Mutating a nanobody against an Arc-like DNA binding domain-containing protein from Chloroflexota

Target sequence: MALQTVTLRLPDLIYRQIERSARRMRRSVEDELVVVVSSALPTLEDLPADIVDDLAQLAYLTDAELWQAARSALSRRDSERMQALLLKRQCEELSTAEEREAKRLAYRSDRTMLVRAQAAVLLKDRGHDISSLRPTLAAA

Starting nanobody, numbered sequentially along the chain: QVQLQESGGGLVQAGGSLRLSCAASGSISSNNIMTWYRQAPGKQREWVATMLGYYLPLYASSVEGRFTLSRDNAKNTVYLQMNSLKPEDTAVYYCNLMQGRENYWGQGTQVTVSS

Predicted complex (target, then binder):
């Protein structure tokens, strides 16, 4: 019945992946984004507690906490490990354990991106100027 | 109906380290936020670090890079590893747990950093 409007700034790599898929499927970027997000999110009964907790908790955070959430990123260790696995995969097969680890790190990366985006939306809704949080689109 | 117990405070020289713990017990929901605050005498309570969900710590700028927050969800316990301590870190450190609209506070643990 009621639709909710969310405004996002996506990293250029993610945006181009969505744009390419939307073009193949002959629909708008907005519609493709809804499809991708809907298919990636299980039902409420199936959602991992950490994703449900993270997204639901953002509304309770102070502005100071939201600013830090909006700038958050994978830990240095996780980021370096994910890069190492991606580089290894370019040259050889990953083991089953390494593939599982890579999927886990990618999941954490995607979750952090969702947290960053939602925190920025909440800051904007609370009246802050979020221009300092511009996505990496300018770097592409 | 939730009780918080901080521990690990003490006296340490500048440049030293301490590890604080906050153990939560009672009726704890899975949708909670655990936060460290600190308060020096005569000053307002200052936010230090928040565990968003189970894996995403957030830090105040004054402690970022020196403090590390972690959580053991099986024990409902958060840990604050404080490295490279400075005299300005001297304060009573309070643990907070928020679930829904309810806030619970520990009694605090004193951290004193001598020059």
């Amino acid at each position: 019945m009621a639709l909710q409007t969310v405004t996002l700034r996506l990293p250029d790599l993610i945006y181009r992946q969505i744009e390419r898929s939307a073009r193949r499927m002959r629909r708008s970027v907005e519609d493709e984004l809804v499809v991708v997000v809907s298919s990636a999110l299980p039902t409420l009964e199936d959602l991992p507690a950490d994703i449900v907790d993270d997204l639901a908790q953002l509304a309770y955070l102070t502005d100071a906490e939201l600013w830090q959430a909006a700038r958050s990123a994978l830990s240095r260790r996780d980021s370096e490990r994910m890069q190492a696995l991606l580089l290894k995969r370019q040259c050889e097969e990953l083991s089953t354990a390494e593939e599982r680890e890579a999927k886990r790190l990618a999941y954490r990366s995607d979750r952090t991106m969702l947290v960053r985006a939602q925190a920025a939306v909440l800051l904007k809704d609370r009246g802050h100027d979020i221009s300092s949080l511009r996505p990496t689109l300018a770097a592409a | 109906q939730v009780q918080l117990q901080e521990s690990g405070g003490g006296l340490v020289q500048a440049g030293g380290s301490l590890r604080l713990s906050c153990a939560a017990s009672g009726s704890i929901s899975s949708n909670n936020i655990m936060t460290w605050y600190r308060q020096a005498p005569g000053k307002q309570r200052e936010w230090v670090a928040t565990m968003l969900g189970y894996y995403l710590p957030l830090y105040a700028s004054s402690v970022e890079g020196r403090f590390t927050l972690s959580r053991d969800n099986a024990k409902n316990t958060v840990y604050l590893q404080m490295n490279s301590l400075k005299p300005e870190d001297t304060a009573v450190y309070y643990c907070n747990l928020m679930q829904g609209r309810e806030n619970y506070w520990g009694q605090g643990t004193q951290v004193t950093v001598s020059s």

All structures and effects were computed, with designs compared by interface scores, and none was measured experimentally.

In trial 1, Leu52Ile in CDR2 scored below the parent sequence. Leu52 had packed against the target's Gln57, Leu58 and Leu61, whereas the variant could not be placed reliably. Isoleucine is equally hydrophobic but branches closer to the backbone, so shape may have mattered here. The parent sequence was kept.

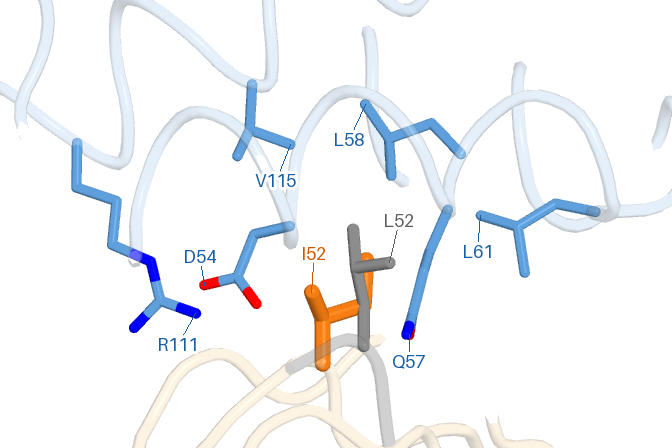
Leu52Ile near the target's Gln57, Leu58 and Leu61, with the old side chain in gray, the new one in orange and target residues in blue. The close-ups each come from a single predicted structure, whose polar contacts are dashed; the discussion ignores those that don't recur across predictions.

In trial 2, Leu56Phe in CDR2 was predicted to be beneficial. Leucine had reached only the target's Val115, while phenylalanine also lay against Ser72, Arg111 and Thr112. The broad ring probably covered this patch more fully, outweighing a lost contact between the binder's Leu58 and the target's Gln68. This variant became the parent sequence.

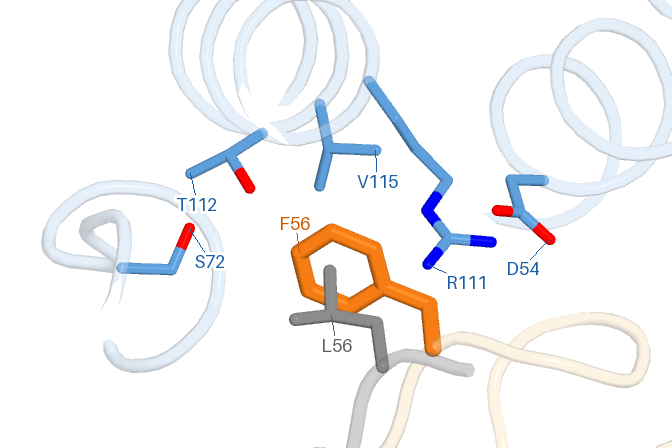
Leu56Phe with the target's Ser72, Arg111, Thr112 and Val115.

Trial 3 combined Asn32Phe/Leu52Ile, in CDR1 and CDR2, and the predicted effect was strongly negative. The backbone of Asn32 had hydrogen-bonded to the target's Gln57, and Leu52 had rested against Asp54, Gln57, Leu58 and Val115. No dependable pose emerged. Since Leu52Ile had already been unfavorable alone, the share due to Asn32Phe was unclear. Both were discarded.

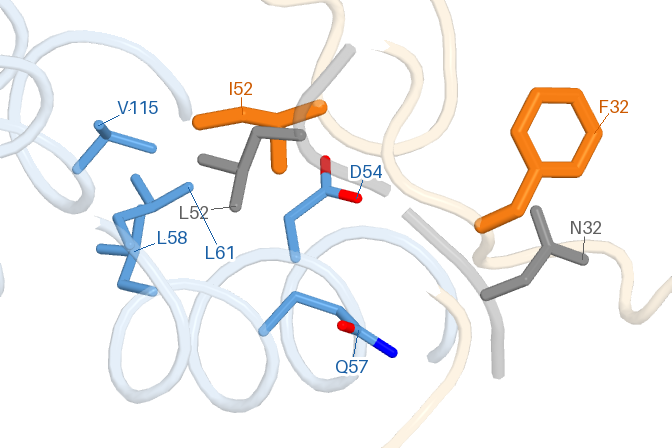
Asn32Phe/Leu52Ile near the target's Asp54, Gln57, Leu58 and Leu61.

Thr50Tyr, the CDR2 mutation of trial 4, was far inferior by the score and was dropped. Threonine had both packed against and hydrogen-bonded to the target's Glu65. With tyrosine, the binder's position was uncertain. Tyrosine also carries a hydroxyl, but at the end of a long ring that probably did not fit the space beside this glutamate.

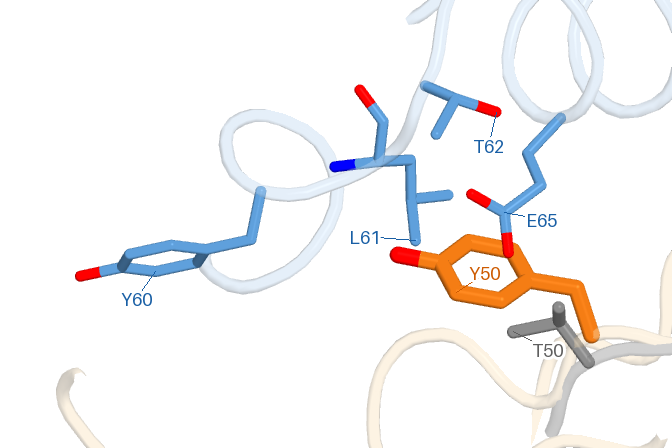
Thr50Tyr near the target's Leu61 and Glu65, with the variant laid onto the parent's pose.

In trial 5, Tyr54Ser/Tyr55Gly in CDR2 scored far above the parent sequence and replaced it. Tyr54 had only grazed the target's Asp54. Ser54 packed against Asp50 and hydrogen-bonded to Asp54 and Arg111 through both its backbone and its hydroxyl. Gly55 gave up most of the contact that Tyr55 had made with Arg111. The binder's Thr50 also lost its packing on Glu65, and Leu52 its packing on the target's Gln57 and Leu58. Removing the rings may have let the loop settle within hydrogen-bonding distance of the charged helical surface, though neither mutation could be credited separately.

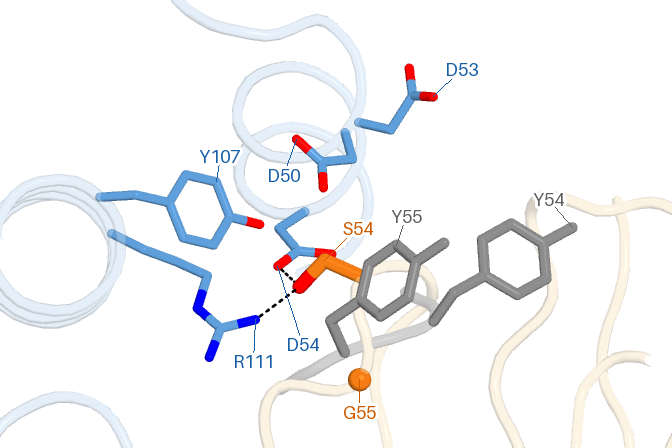
Tyr54Ser/Tyr55Gly with the target's Asp50, Asp54 and Arg111.

Trial 6 introduced Leu52Lys/Phe56Met in CDR2, which was predicted to be strongly deleterious. Leu52 had been touching the target's Asp54 and Leu61, and Phe56 had covered the patch around Val115. The variant had no trustworthy pose and was rejected. A charge near Leu61, a flexible chain in place of the ring, or both could have been responsible.

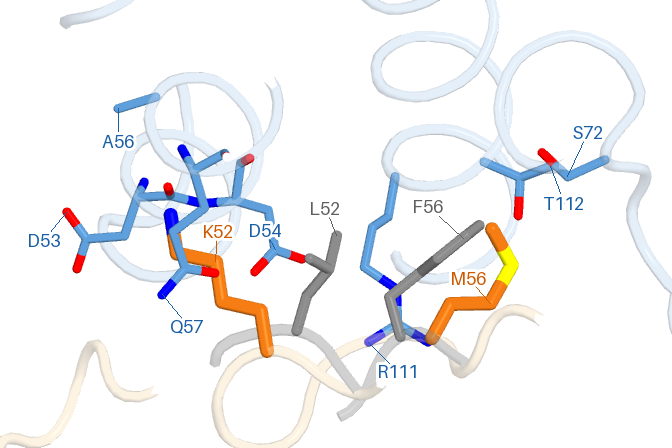
Ser-free substitutions Leu52Lys/Phe56Met near the target's Asp54, Gln57, Ser72 and Arg111, with the variant laid onto the parent's pose.

For Ser54Gly/Phe56Ile in trial 7, the predicted effect was large and negative. Gly54 preserved the backbone hydrogen bonds to the target's Asp54 and Arg111, but the hydroxyl's bonds and the packing on Asp50 were gone. Ile56 touched Asp54, Arg111 and Val115 while losing Ser72 and Thr112. Polar contacts and packing were thus reduced together, and either could have contributed. The parent sequence stood.

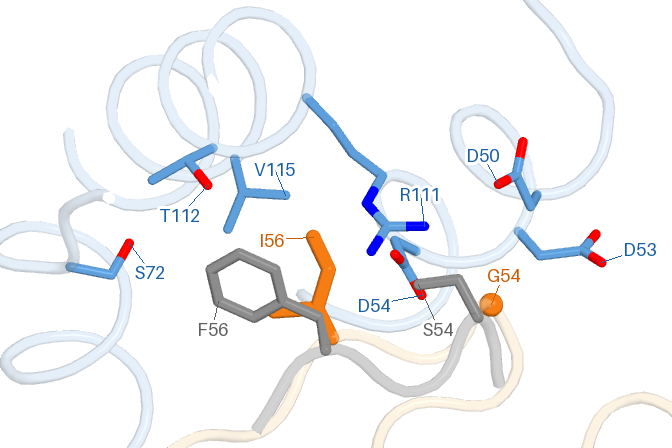
Ser54Gly/Phe56Ile with the target's Asp50, Asp54, Ser72, Arg111 and Thr112.

In trial 8, Gly55His was inferior by the score and was not kept. Like glycine, histidine hardly met the target's Arg111, so the differences lay elsewhere. The binder's Ser54 lost its packing on Asp50 and its backbone bond to Asp54, and Leu52 exchanged Leu61 for Gln57. New packing of the binder's Ile33 on Leu61 and Thr50 on Glu65 did not compensate. Glycine may have allowed a loop shape that positioned the neighboring serine well.

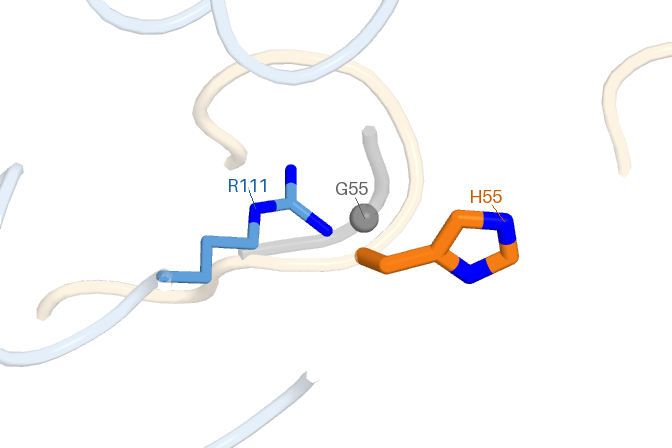
Gly55His beside the target's Arg111.

Gly53Asp/Ser54Tyr, tested in CDR2 in trial 9, scored far below the parent sequence and was discarded. The backbone of Gly53 had hydrogen-bonded to the target's Asp54 and Gln57, next to the bonds made by Ser54. The variant could not be docked with confidence. It brought a negative charge toward a helix bearing Asp50, Asp53 and Asp54 and restored a bulky ring, so repulsion and crowding were both plausible.

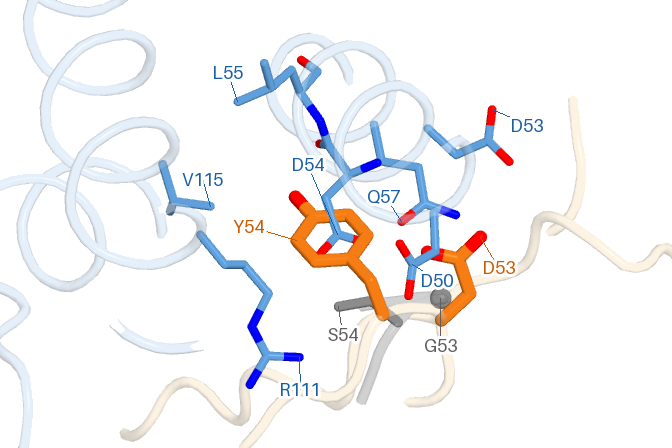
Gly53Asp/Ser54Tyr near the target's Asp50, Asp53, Asp54 and Gln57, with the variant laid onto the parent's pose.

In trial 10, Phe56Arg/Tyr59Ser in CDR2 was predicted to be highly deleterious, and the parent sequence was retained. Tyr59 had only brushed the target's Gln68, whereas Phe56 had packed extensively. No reliable complex was obtained. Replacing the ring with a positive charge beside the target's Arg111 seemed the likelier cause, but the mutations were not separated.

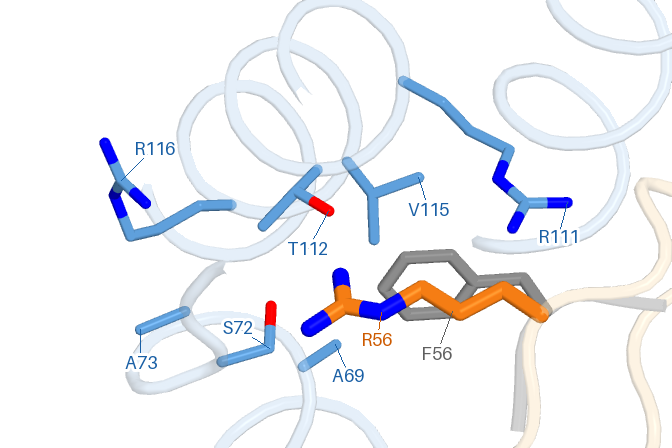
Phe56Arg near the target's Ser72, Arg111, Thr112 and Val115, with the variant laid onto the parent's pose.

Trial 11 tested Phe56Ile alone, which was far inferior by the score and was rejected. Isoleucine kept contact with the target's Arg111 but lost Ser72, Thr112 and Val115. The binder's Leu52 also came away from Asp54, and Ser54 lost its packing on Asp50 and its backbone bond to Arg111. The ring therefore appeared to steady the surrounding loop. This mutation alone could have accounted for trial 7, leaving the value of the Ser54 hydroxyl unresolved.

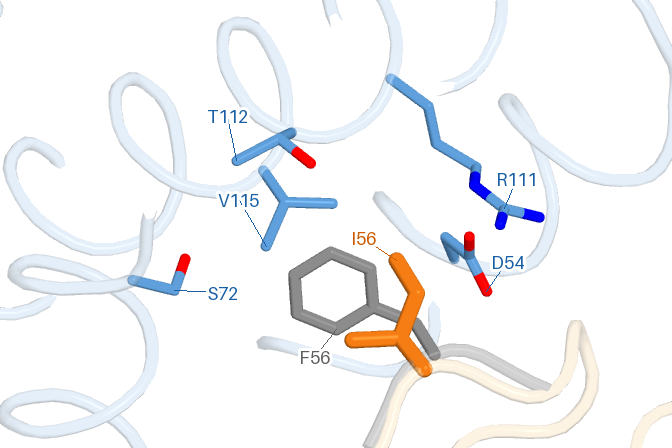
Phe56Ile with the target's Ser72, Arg111, Thr112 and Val115.

In trial 12, the predicted effect of Asn31Ser/Gly53Ser, in CDR1 and CDR2, was positive. Asn31 had packed on the target's Asp53 and hydrogen-bonded to Gln57, while Ser31 only skimmed them. Ser53 retained glycine's backbone bonds to Asp54 and Gln57 and added a side-chain bond to Gln57, and the binder's Asn32 regained its backbone bond to that glutamine. A small, uncharged hydroxyl plausibly suited this acidic helix, although the gain could not be assigned to either mutation. The pair was carried into the new parent sequence.

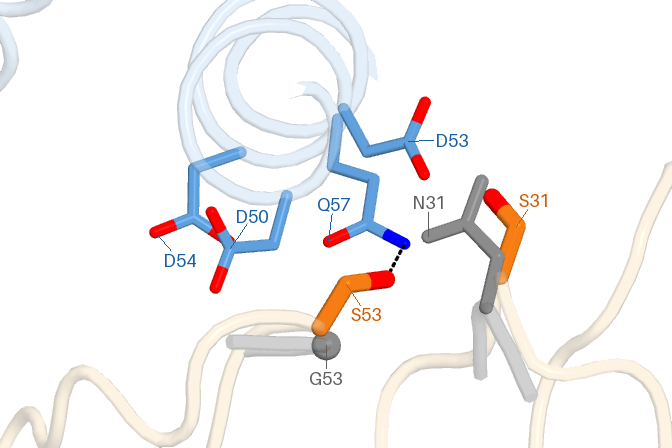
Asn31Ser/Gly53Ser with the target's Asp53, Asp54 and Gln57.

Ser31Asn/Phe56Leu, which restored the starting residues at both sites in trial 13, scored far below the parent sequence. Asn31 packed on the target's Asp53 and made a backbone bond to Gln57, and the binder's Ser53 gained a bond to Asp54. Leu56, however, reached only Arg111 and Val115, losing Ser72 and Thr112. In line with trial 2, the missing ring probably outweighed the added polar contacts. Neither reversion was kept.

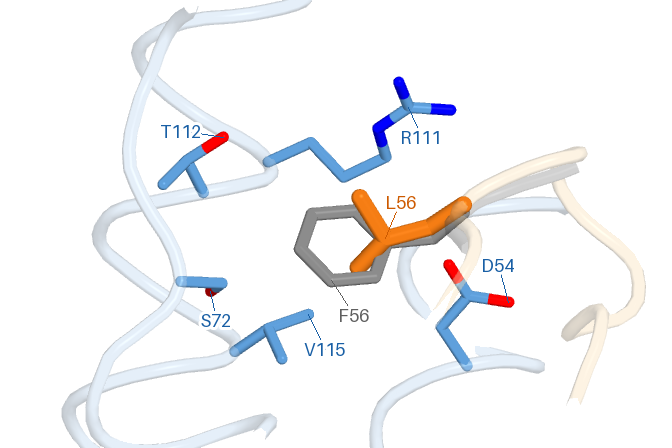
Phe56Leu with the target's Ser72, Arg111, Thr112 and Val115.

In trial 14, Phe56Ile/Pro57Lys in CDR2 was predicted to be strongly deleterious and was dropped. Neither proline nor lysine at binder position 57 made a lasting contact. Ile56 touched the target's Asp54 and Arg111 but left Ser72, Thr112 and Val115. The binder's Leu52 lost its packing on Asp54, Ser53 its backbone bond to Asp54, and Ser54 its packing on Asp50. This resembled Phe56Ile alone and said little about the lysine.

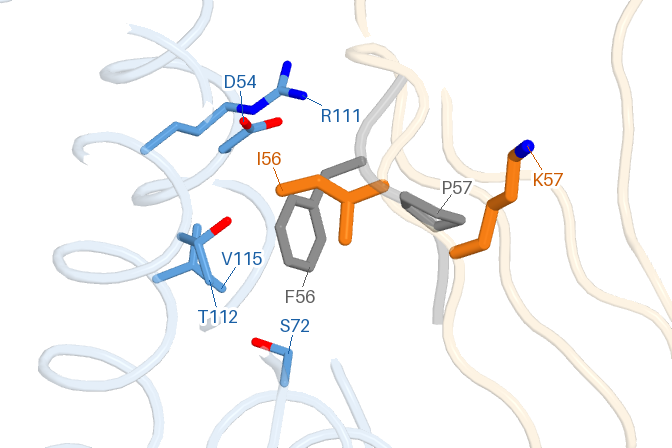
Phe56Ile/Pro57Lys with the target's Asp54, Ser72, Arg111 and Val115.

Met98Arg in CDR3, tested in trial 15, was predicted to be neutral. Methionine had packed against the target's Tyr60. Arginine instead hydrogen-bonded to the Tyr60 backbone and formed a salt bridge with Glu65, while the binder's Ser31 gained a bond to Asp53. The new polar contacts may only have offset the lost packing and the cost of removing water from charged groups. Met98 was retained.

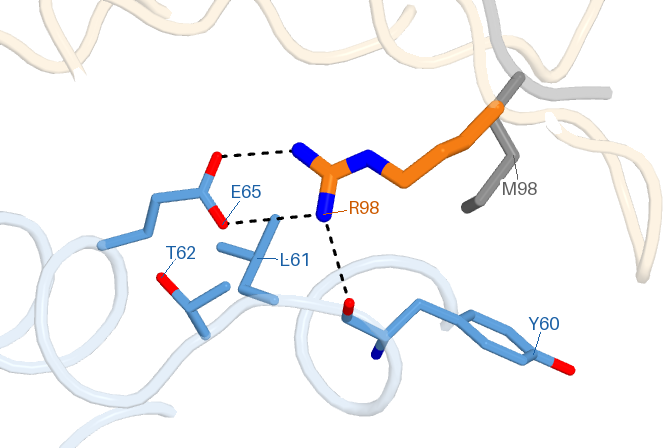
Met98Arg with the target's Tyr60 and Glu65.

In trial 16, Ser31Val in CDR1 scored about level with the parent sequence, which remained in place. Serine had lightly touched the target's Asp53 and Gln57, and valine packed on Asp53. A small hydrophobic contact with a charged residue probably offered little, suggesting that this position was peripheral.

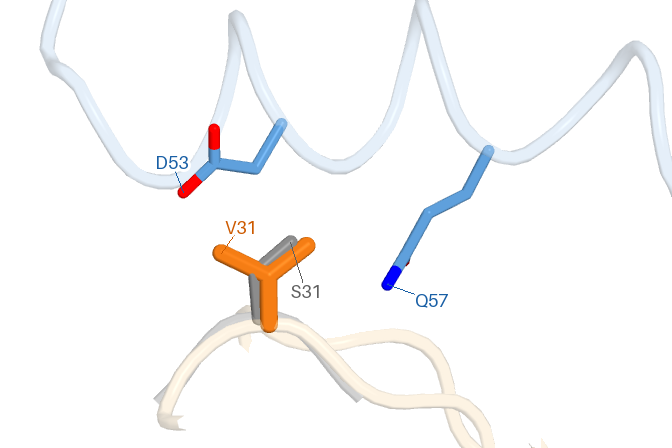
Ser31Val with the target's Asp53 and Gln57.

The best design overall came from trial 12 and carried Asn31Ser/Gly53Ser/Tyr54Ser/Tyr55Gly/Leu56Phe. It scored far above the starting nanobody, and its interface was predicted with confidence.

Final sequence: QVQLQESGGGLVQAGGSLRLSCAASGSISSSNIMTWYRQAPGKQREWVATMLSSGFPLYASSVEGRFTLSRDNAKNTVYLQMNSLKPEDTAVYYCNLMQGRENYWGQGTQVTVSS

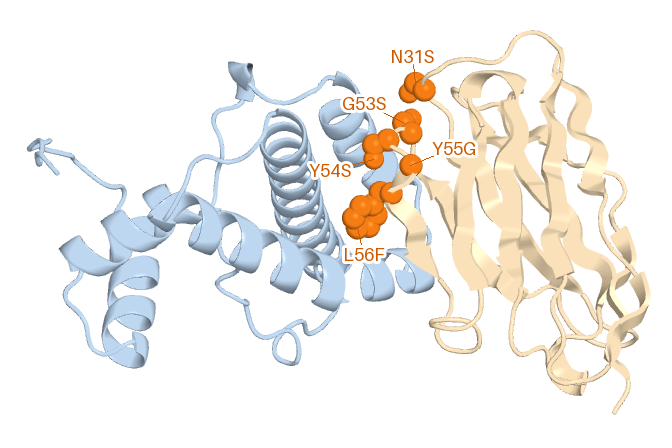
The whole final complex, with the target in pale blue, the binder in pale orange and side chains that differ from the start as orange spheres.

The predictions favored an interface carried mainly by CDR2. The clearest preference was for phenylalanine at binder position 56, spanning the target's Ser72, Arg111, Thr112 and Val115. Small residues were favored just before it: serines at 53 and 54, hydrogen-bonding to the target's Asp54, Gln57 and Arg111, and glycine at 55, although the serines' individual contributions were not isolated. Leucine suited binder position 52, against Asp54 and Leu61, and threonine suited position 50, beside Glu65.

Around this core, the binder's Asn32 and Ile33 met Gln57, framework Trp47 lay against Ala64, Glu65 and Gln68, and the binder's Leu58 touched Ala69. Position 31 accepted serine or valine, and position 98 methionine or arginine, so extra contacts did not necessarily improve the score. The predictions argued against aliphatic residues at 56, isoleucine at 52, and bulky rings at 50 or 55. On the weaker evidence of paired mutations, they also disfavored charges at 52, 53 or 56 and large aromatic residues at 32 or 54.